Side-chain swaps in an antibody Fv against an allophanate hydrolase domain

The binder covers a mixed surface of strand, helix and loop, with nonpolar side chains and exposed backbone bordered by charged groups. This surface belongs to an allophanate hydrolase C-terminal domain-containing protein from Streptomycetaceae.

Target sequence: MPRIFFNGQAMVGGPFHAKVADALIGPARTAPGYRFFSIDHSGGTDVCPGLLPDPTVDTAIEGELYDISLERLRDDVLPGEPRELELGVITLEDGSACFSMLLARGEAERGVHREITHHGGWRAYLATLGRTA

Starting Fv: VH: EVQLQESGPSLVKPSQTLSLTCSVTGDSFGSKSWSWIRKFPGNKLEYMGYISAGGSPDYHPSLKSRISITRDTSKNQHYLQLSSVTTEDTATYYCANRYLQYWGEGTLVTVSA VL: DIVLTQSPATLSVTPGDSVSLSCRASQSILAYLHWYQQKSHESPRLLIKYASVLESGIPSRFSGSGSGTDFTLSINSVETEDFGMYFCQQLASLPYTFGGGTKLEIK

Folding the sequences together gives this model.
């Protein structure tokens, strides 16, 4: 069974969690070497995070690990992902590898996404905005 | 289906080191992190710690000075050592996966002179 | 450490009754709570994961609810094989901790 790391709207308490709730393995964290961004759609009311590998940093990002079949990934997960994200492979804190949605090639260079790496995770970032999801 | 089985001595004398082996067989569903839990007389469960897929352990703070969790990936085994035991370490010891979905059968270890 | 308090300590029922078991956390654990059943001389058996998700192979008469600090395990129409100990366990913060258990026994 493929594994995927979610770090945003699909996590426990998030608006898209119901689609994947039965597949949750547990809380997880990336290995060091990841930056984290907020992608703003439609004036900030439709925001989602994006993960970016960067070997020059030692930061790690909080999220959740899931068991998702390739069929569910194709049918239930990927169609809802924004164009700014692409499926890739990351390393978790325990040294294992899994899928994750990454900031697509070229998106970081556009300079339009808010870096939120120092918050360490999506829930922590939303809390600074007075939001729970 | 994943199966976990604890093995080791059932009787240990005070001040000795308790040593247990967990053998993992079957499909682990990609799990490579393993946990140890114990159940005291009176039904109190205590999470002891785990060893990550990368080989790094994380231990319950109260046990940190006495506990060692290690592994041999070539044998699909992981090991618990608890040093300087007392009668208060008498418990049933279980191994499990990272998020405690799959548990071994458990082994009672009695610490007695 | 996060403390989990289970109540009642013992619940005596007749087969066919419906029951609810409580678990309360000393701080918010979101939905990071598992429920286990343990019968005499057996290892714990995962029933409910992450507060409300039924584990594969567990009968549908079991259900879980709650988030934050207050959680409930419900058994609709208790069967004779359901008697035993029930534990909650949090996975929000290391070290993981367990509740003290609820004994479900025949009246």
């Amino acid at each position: 069974m493929p594994r995927i790391f979610f770090n945003g709207q699909a996590m426990v308490g998030g608006p898209f969690h119901a689609k994947v709730a039965d597949a949750l393995i547990g809380p997880a964290r990336t290995a060091p070497g990841y930056r984290f961004f907020s992608i703003d759609h439609s004036g900030g009311t439709d925001v989602c995070p994006g993960l970016l590998p960067d070997p020059t940093v030692d930061t790690a990002i909080e999220g959740e690990l899931y068991d998702i079949s390739l069929e569910r990934l194709r049918d239930d997960v990927l169609p809802g992902e924004p164009r700014e994200l692409e499926l890739g492979v990351i390393t978790l804190e325990d040294g294992s590898a899994c899928f994750s949605m990454l900031l697509a090639r070229g998106e970081a260079e556009r300079g339009v996404h808010r870096e939120i790496t120092h918050h360490g995770g999506w829930r922590a970032y939303l809390a600074t905005l007075g939001r729970t999801a | 289906e994943v199966q976990l089985q604890e093995s080791g001595p059932s009787l240990v004398k005070p001040s000795q080191t308790l040593s247990l082996t967990c053998s993992v067989t079957g499909d682990s569903f990609g799990s490579k992190s393993w946990s140890w839990i114990r159940k005291f007389p009176g039904n109190k469960l205590e999470y002891m710690g785990y060893i990550s897929a990368g080989g790094s352990p994380d231990y319950h703070p109260s046990l940190k000075s006495r506990i060692s969790i290690t592994r041999d990936t070539s044998k699909n085994q992981h090991y618990l050592q608890l040093s300087s035991v007392t009668t208060e370490d008498t418990a049933t010891y279980y191994c499990a996966n990272r998020y405690l979905q799959y548990w071994g059968e458990g082994t009672l270890v009695t610490v007695s002179a | 450490d996060i403390v989990l308090t289970q109540s009642p300590a013992t619940l005596s029922v007749t087969p066919g009754d419906s029951v609810s078991l409580s678990c309360r956390a000393s701080q918010s654990i979101l939905a990071y709570l598992h429920w286990y059943q343990q019968k005499s001389h057996e290892s714990p058996r995962l029933l409910i994961k992450y507060a409300s998700v039924l584990e594969s192979g567990i009968p549908s008469r079991f259900s879980g609810s709650g988030s934050g600090t207050d959680f409930t395990l419900s058994i609709n129409s208790v069967e004779t094989e359901d008697f035993g100990m029930y534990f909650c366990q949090q996975l929000a913060s290391l070290p993981y901790t367990f509740g003290g258990g609820t004994k479900l026994e025949i009246k």

Residues are numbered sequentially along each chain. Binder residues are marked heavy or light, and unmarked residues are the target's. Each design is compared with the template, the best design so far. All structures and effects on binding are computed predictions, and none is measured.

(1) The first design combines heavy G54I, heavy Y99A and light Y50H. Heavy G54 makes a backbone hydrogen bond with D94, heavy Y99 lies along the I25–P27 strand, and light Y50 covers L24–G26, with both tyrosines bonding to target backbone. With these swaps included, the binder is predicted to fall far below the template. No reliable pose emerges. Shrinking both rings probably weakens the hold on the strand, though the swaps cannot be judged separately.

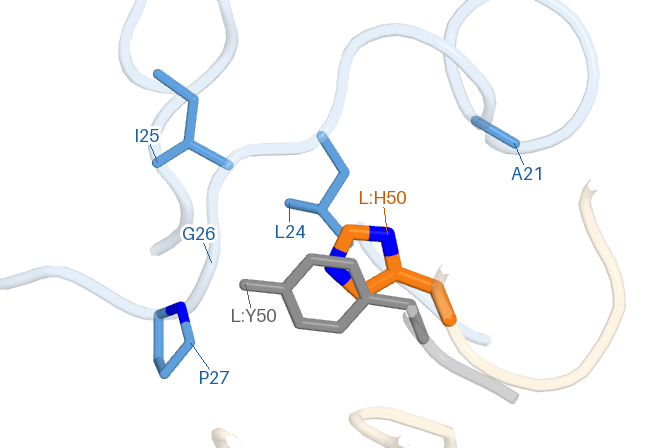
Light Y50H beside L24–P27, with the old side chain in gray, the new one in orange and target residues in blue. Dashes in these pictures mark polar contacts in a single prediction; the text goes by what most predictions agree on, which may be fewer bonds.

(2) Heavy G54H alone adds a ring to the glycine that bonds with D94. The computed result is weaker binding, and the model cannot place the Fv with confidence. Histidine may fit this loop poorly, but there are no dependable contacts to show why.

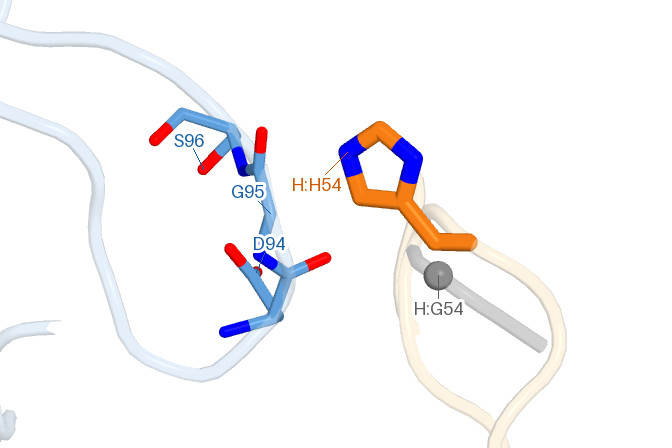
Heavy G54H near D94, G95 and S96.

(3) Heavy Y99W, light L30K and light Y32G come together. Heavy Y99 covers I25–P27, light L30 rests on R123, and light Y32 touches V12 and hydrogen-bonds to E64 and R123. This variant is expected to bind far less tightly than the template. Its pose is uncertain. Lysine brings like charge toward R123 and glycine removes both side-chain hydrogen bonds, either of which could mask the effect of the tryptophan.

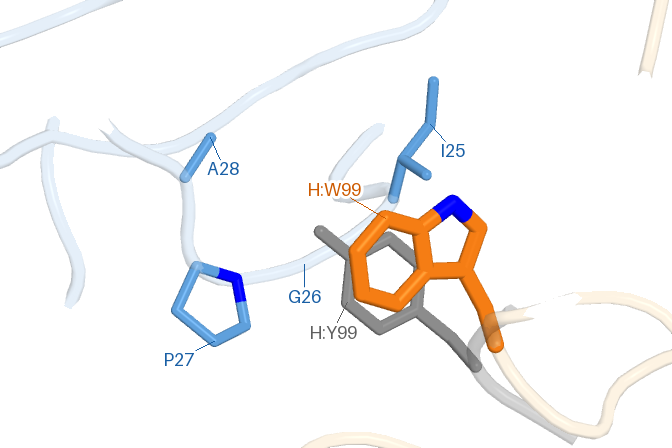
Heavy Y99W against I25–A28, with the variant laid onto the template's pose.

(4) Heavy G54N places a small amide on the glycine whose backbone meets D94. The predicted verdict on binding is strongly favorable, and this design becomes the template. Heavy N54 hydrogen-bonds to the backbone of E93 and packs against D94. The gain belongs to this one swap, probably because a short, neutral, polar side chain can engage the acidic loop without being repelled.

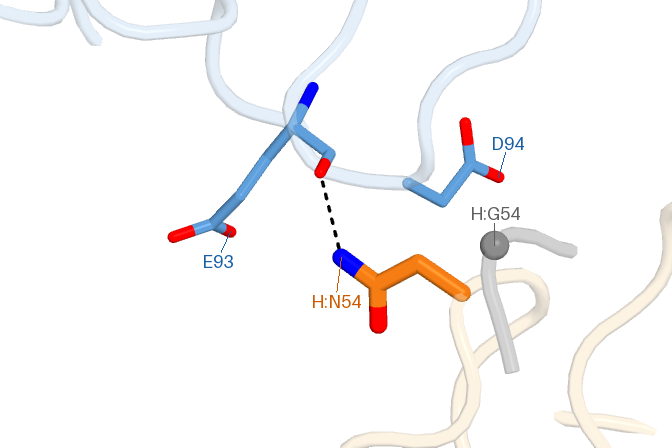
Heavy G54N beside E93 and D94.

(5) Heavy N54Y replaces the asparagine on E93 and D94, while light Y32F removes the hydroxyl from the tyrosine that bonds to E64 and R123. With both present, the binder is predicted to trail the template by a wide margin. No trustworthy pose is found. Phenylalanine keeps the ring but cannot make those bonds, a plausible cost that is confounded with the loss of the asparagine.

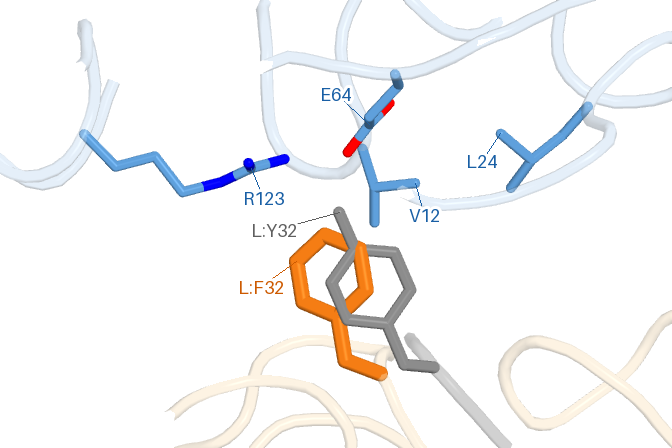
Light Y32F among V12, L24, E64 and R123.

(6) This design carries heavy N54Q, light A31F and light Y50G. Heavy N54 holds E93 and D94, light A31 grazes V12, and light Y50 lies on L24 and I25, bonding to the latter's backbone. The calculation gives much weaker binding and no settled pose. Glycine presumably leaves the strand uncovered, while the phenylalanine or the longer amide may crowd its neighbors.

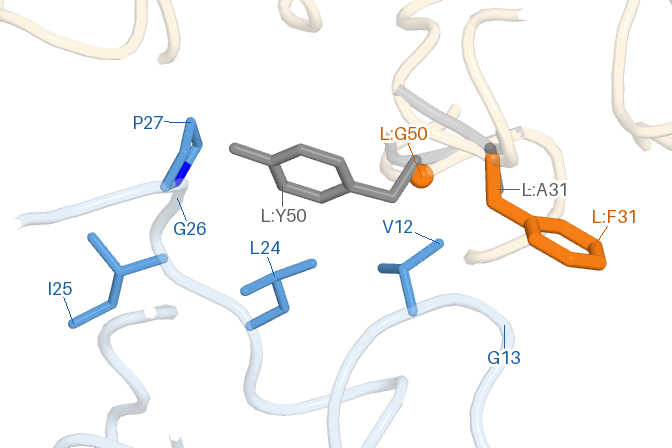
Light Y50G and A31F near V12, G13 and L24–P27, with the variant laid onto the template's pose.

(7) Heavy G55S, P57T and Q101L alter three residues that have no steady contact with the target. In the model, this variant binds more tightly than the template, and all three swaps are carried forward. Heavy S55 and T57 remain uninvolved, and heavy L101 just brushes I25. Leucine suits that nonpolar neighbor, but so faint a contact does not explain the gain.

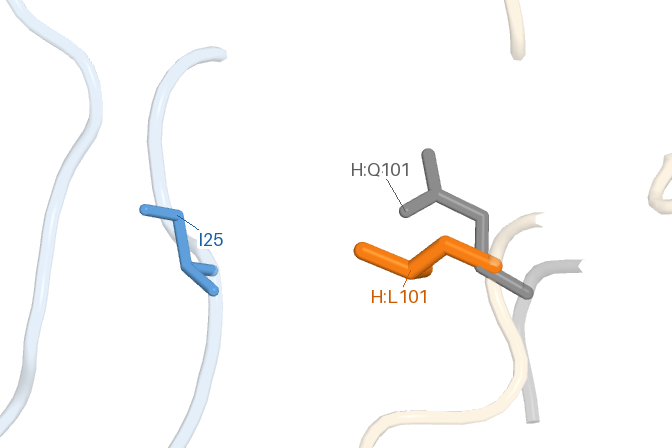
Heavy Q101L next to I25.

(8) Heavy Y99T and light Y32K replace two tyrosines, the first covering I25–P27 and the second touching V12 and P27 and bonding to E64 and R123. The computed verdict is strongly unfavorable, with no dependable pose. Threonine is probably too short to cover the strand, and lysine, although complementary to E64, would also face the positive R123.

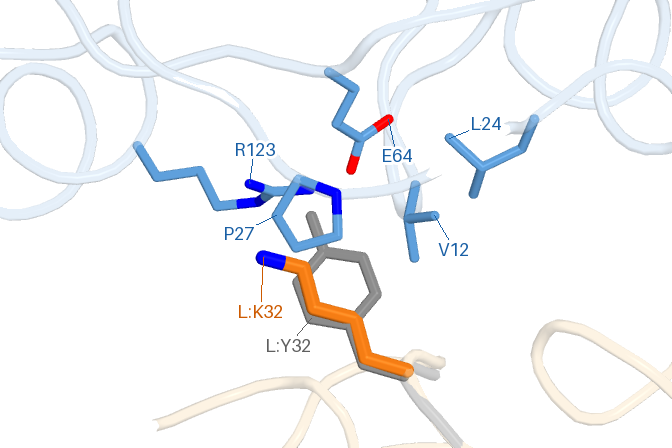
Light Y32K among V12, L24, P27, E64 and R123, with the variant laid onto the template's pose.

(9) Heavy L101V shortens the leucine that brushes I25, and light Y32H changes the ring between E64 and R123. Given these swaps, the binder is expected to perform far worse than the template. The docking is unresolved. Histidine can form hydrogen bonds but may lack tyrosine's reach, and the valine's share of the loss is unknown.

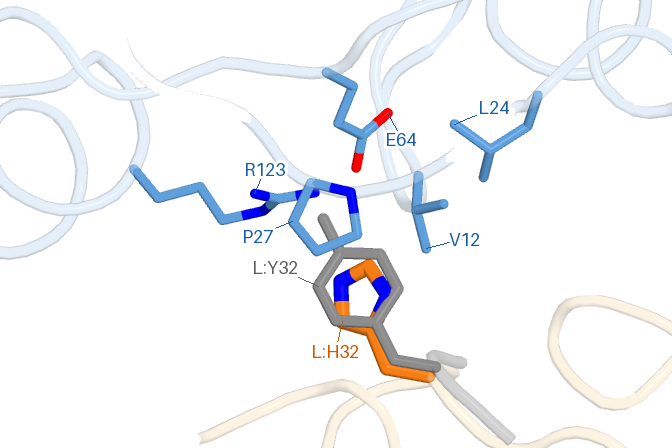
Light Y32H among V12, L24, P27, E64 and R123, with the variant laid onto the template's pose.

(10) Heavy Y99W enlarges the ring on I25–P27, and light L30I reshapes the side chain on R123. Tighter binding is computed, and the pair enters the template. Heavy W99 keeps the bond to the P27 backbone and also reaches L65, while light I30 adds V12. Heavy L101 settles onto I25, although light Y50 loses a bond to the G26 backbone. Broader nonpolar contact is the likely benefit, with neither swap isolated. The loss in design 3 now seems more attributable to its light-chain swaps.

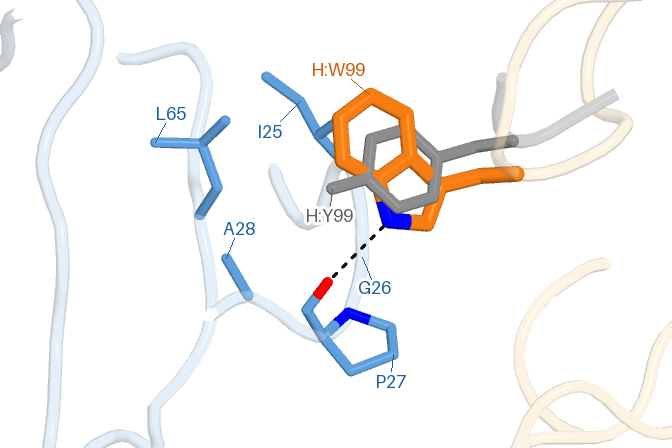
Heavy Y99W against I25–A28 and L65.

(11) Heavy N54R and light Y32W enlarge the residues that bond to the E93–D94 loop and to E64 and R123, respectively. The variant is predicted to bind far less tightly than the template, and it has no credible pose. Arginine's charge should suit the acidic loop, but its length may not, and tryptophan lacks the tyrosine hydroxyl.

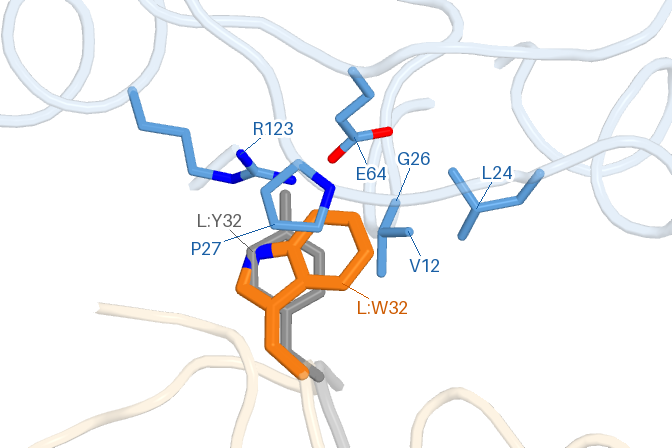
Light Y32W among V12, L24, G26, P27, E64 and R123.

(12) Light Y50W replaces the tyrosine that covers L24–G26 and bonds to the I25 backbone, and light L91V shortens a leucine resting on P27. The modelled verdict on binding is unfavorable. Light W50 spans L24–P27 and bonds to the L24 backbone instead, while light V91 only skims P27. Heavy L101 loses its packing on I25, as does light Y32 on V12. The larger ring may gain its coverage by displacing other contacts, though the valine could also be responsible.

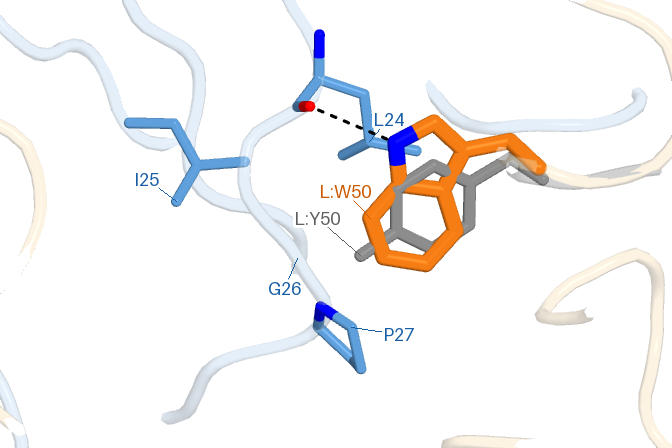
Light Y50W along L24–P27.

(13) Light A31G trims a residue that grazes V12, and light E55M replaces one with no steady target contact. With these swaps, the binder is predicted to outbind the template, and both are kept. Neither residue gains contacts itself. However, light K49 now bonds to the backbones of D22 and L24, and light Y50 extends to P27 as light L91 eases off it. The effect seems indirect: removing the glutamate may free the lysine to face the target, or glycine may let its loop adjust.

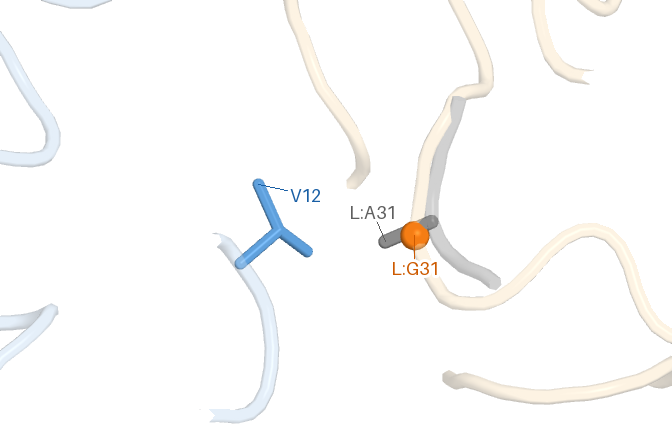
Light A31G near V12.

(14) Light Y50H changes the ring that spans L24–P27 and bonds to I25, and light L91K changes a leucine in faint contact with P27. Much weaker binding is computed. Light H50 covers only L24 and I25, while light K91 packs on P27 and takes over the bond to the I25 backbone. Heavy W99 loses its packing on P27, and light K49 its bond to L24. A replacement hydrogen bond apparently cannot offset reduced ring coverage and a charge beside a nonpolar strand.

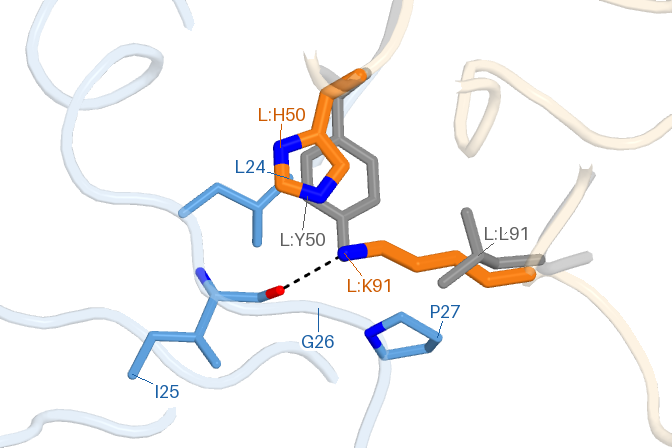
Light Y50H and L91K along L24–P27.

(15) Heavy S52H, heavy N54E and light K49Y are combined. Heavy S52 grazes D94, heavy N54 bonds to E93 and D94, and light K49 packs on D22 and bonds to the D22 and L24 backbones. This variant is expected to bind far more weakly than the template. Heavy H52 and E54 merely brush E93, and light Y49 keeps only the bond to D22. Heavy W99 leaves L65, although heavy F29 gains a backbone bond to R3. Charge is a likely factor, since an acid is added beside E93 and D94 and a base is removed beside D22.

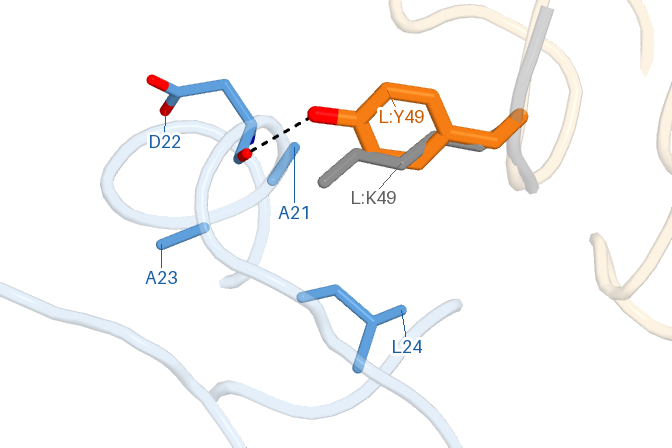
Light K49Y beside A21–L24.

(16) Heavy N54Y replaces the asparagine bonded to E93 and D94, and light I30L alters the residue on R123. The predicted verdict is unfavorable. Light L30 still rests on R123, while heavy Y54 packs along E93–G95 and bonds to the G95 backbone, giving up both earlier bonds. The loop can thus accommodate a ring, but asparagine's bonds may be worth more. Tyrosine's fit here also suggests that light Y32F contributed to the larger loss in design 5.

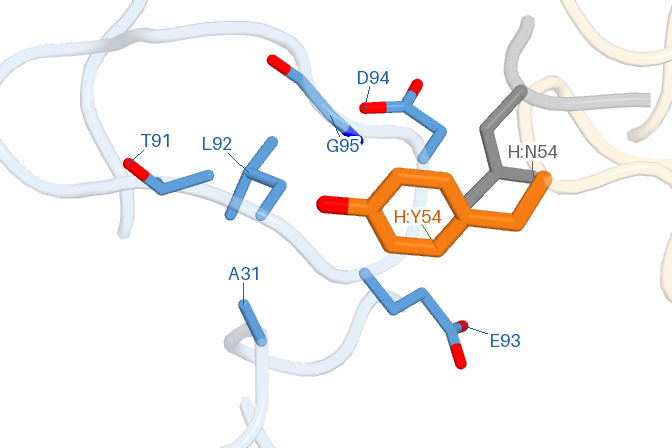
Heavy N54Y beside T91–G95 and A31.

The best overall is design 13, which has a confidently modelled interface and is predicted to bind far better than the starting Fv. It carries heavy G54N, G55S, P57T, Y99W and Q101L, with light L30I, A31G and E55M.

Final Fv: VH: EVQLQESGPSLVKPSQTLSLTCSVTGDSFGSKSWSWIRKFPGNKLEYMGYISANSSTDYHPSLKSRISITRDTSKNQHYLQLSSVTTEDTATYYCANRWLLYWGEGTLVTVSA VL: DIVLTQSPATLSVTPGDSVSLSCRASQSIIGYLHWYQQKSHESPRLLIKYASVLMSGIPSRFSGSGSGTDFTLSINSVETEDFGMYFCQQLASLPYTFGGGTKLEIK

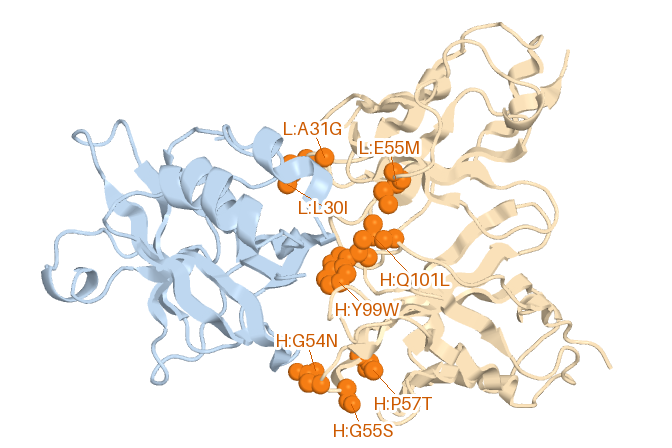
The final complex, with the target in pale blue, the binder in pale orange and side chains that differ from the start as orange spheres.

On this target, the predictions favor aromatic residues that both cover the L24–P27 stretch and bond to its backbone: tryptophan at heavy 99 and tyrosine at light 50, supported by leucine at heavy 101. They favor tyrosine at light 32, bridging E64 and R123, with isoleucine at light 30 resting on R123. At the acidic edges they favor asparagine at heavy 54 for the E93–D94 backbone, alongside the salt bridge from heavy R98 to E93, and lysine at light 49 beside D22.

The predictions disfavor smaller residues on the strand, a lysine beside P27, an acid facing E93 and D94, and bulkier residues at heavy 54. Every design that replaces light Y32 or Y50 is also predicted to bind less well. Only heavy G54H and G54N are tested singly, so the other preferences remain inferences from combined swaps.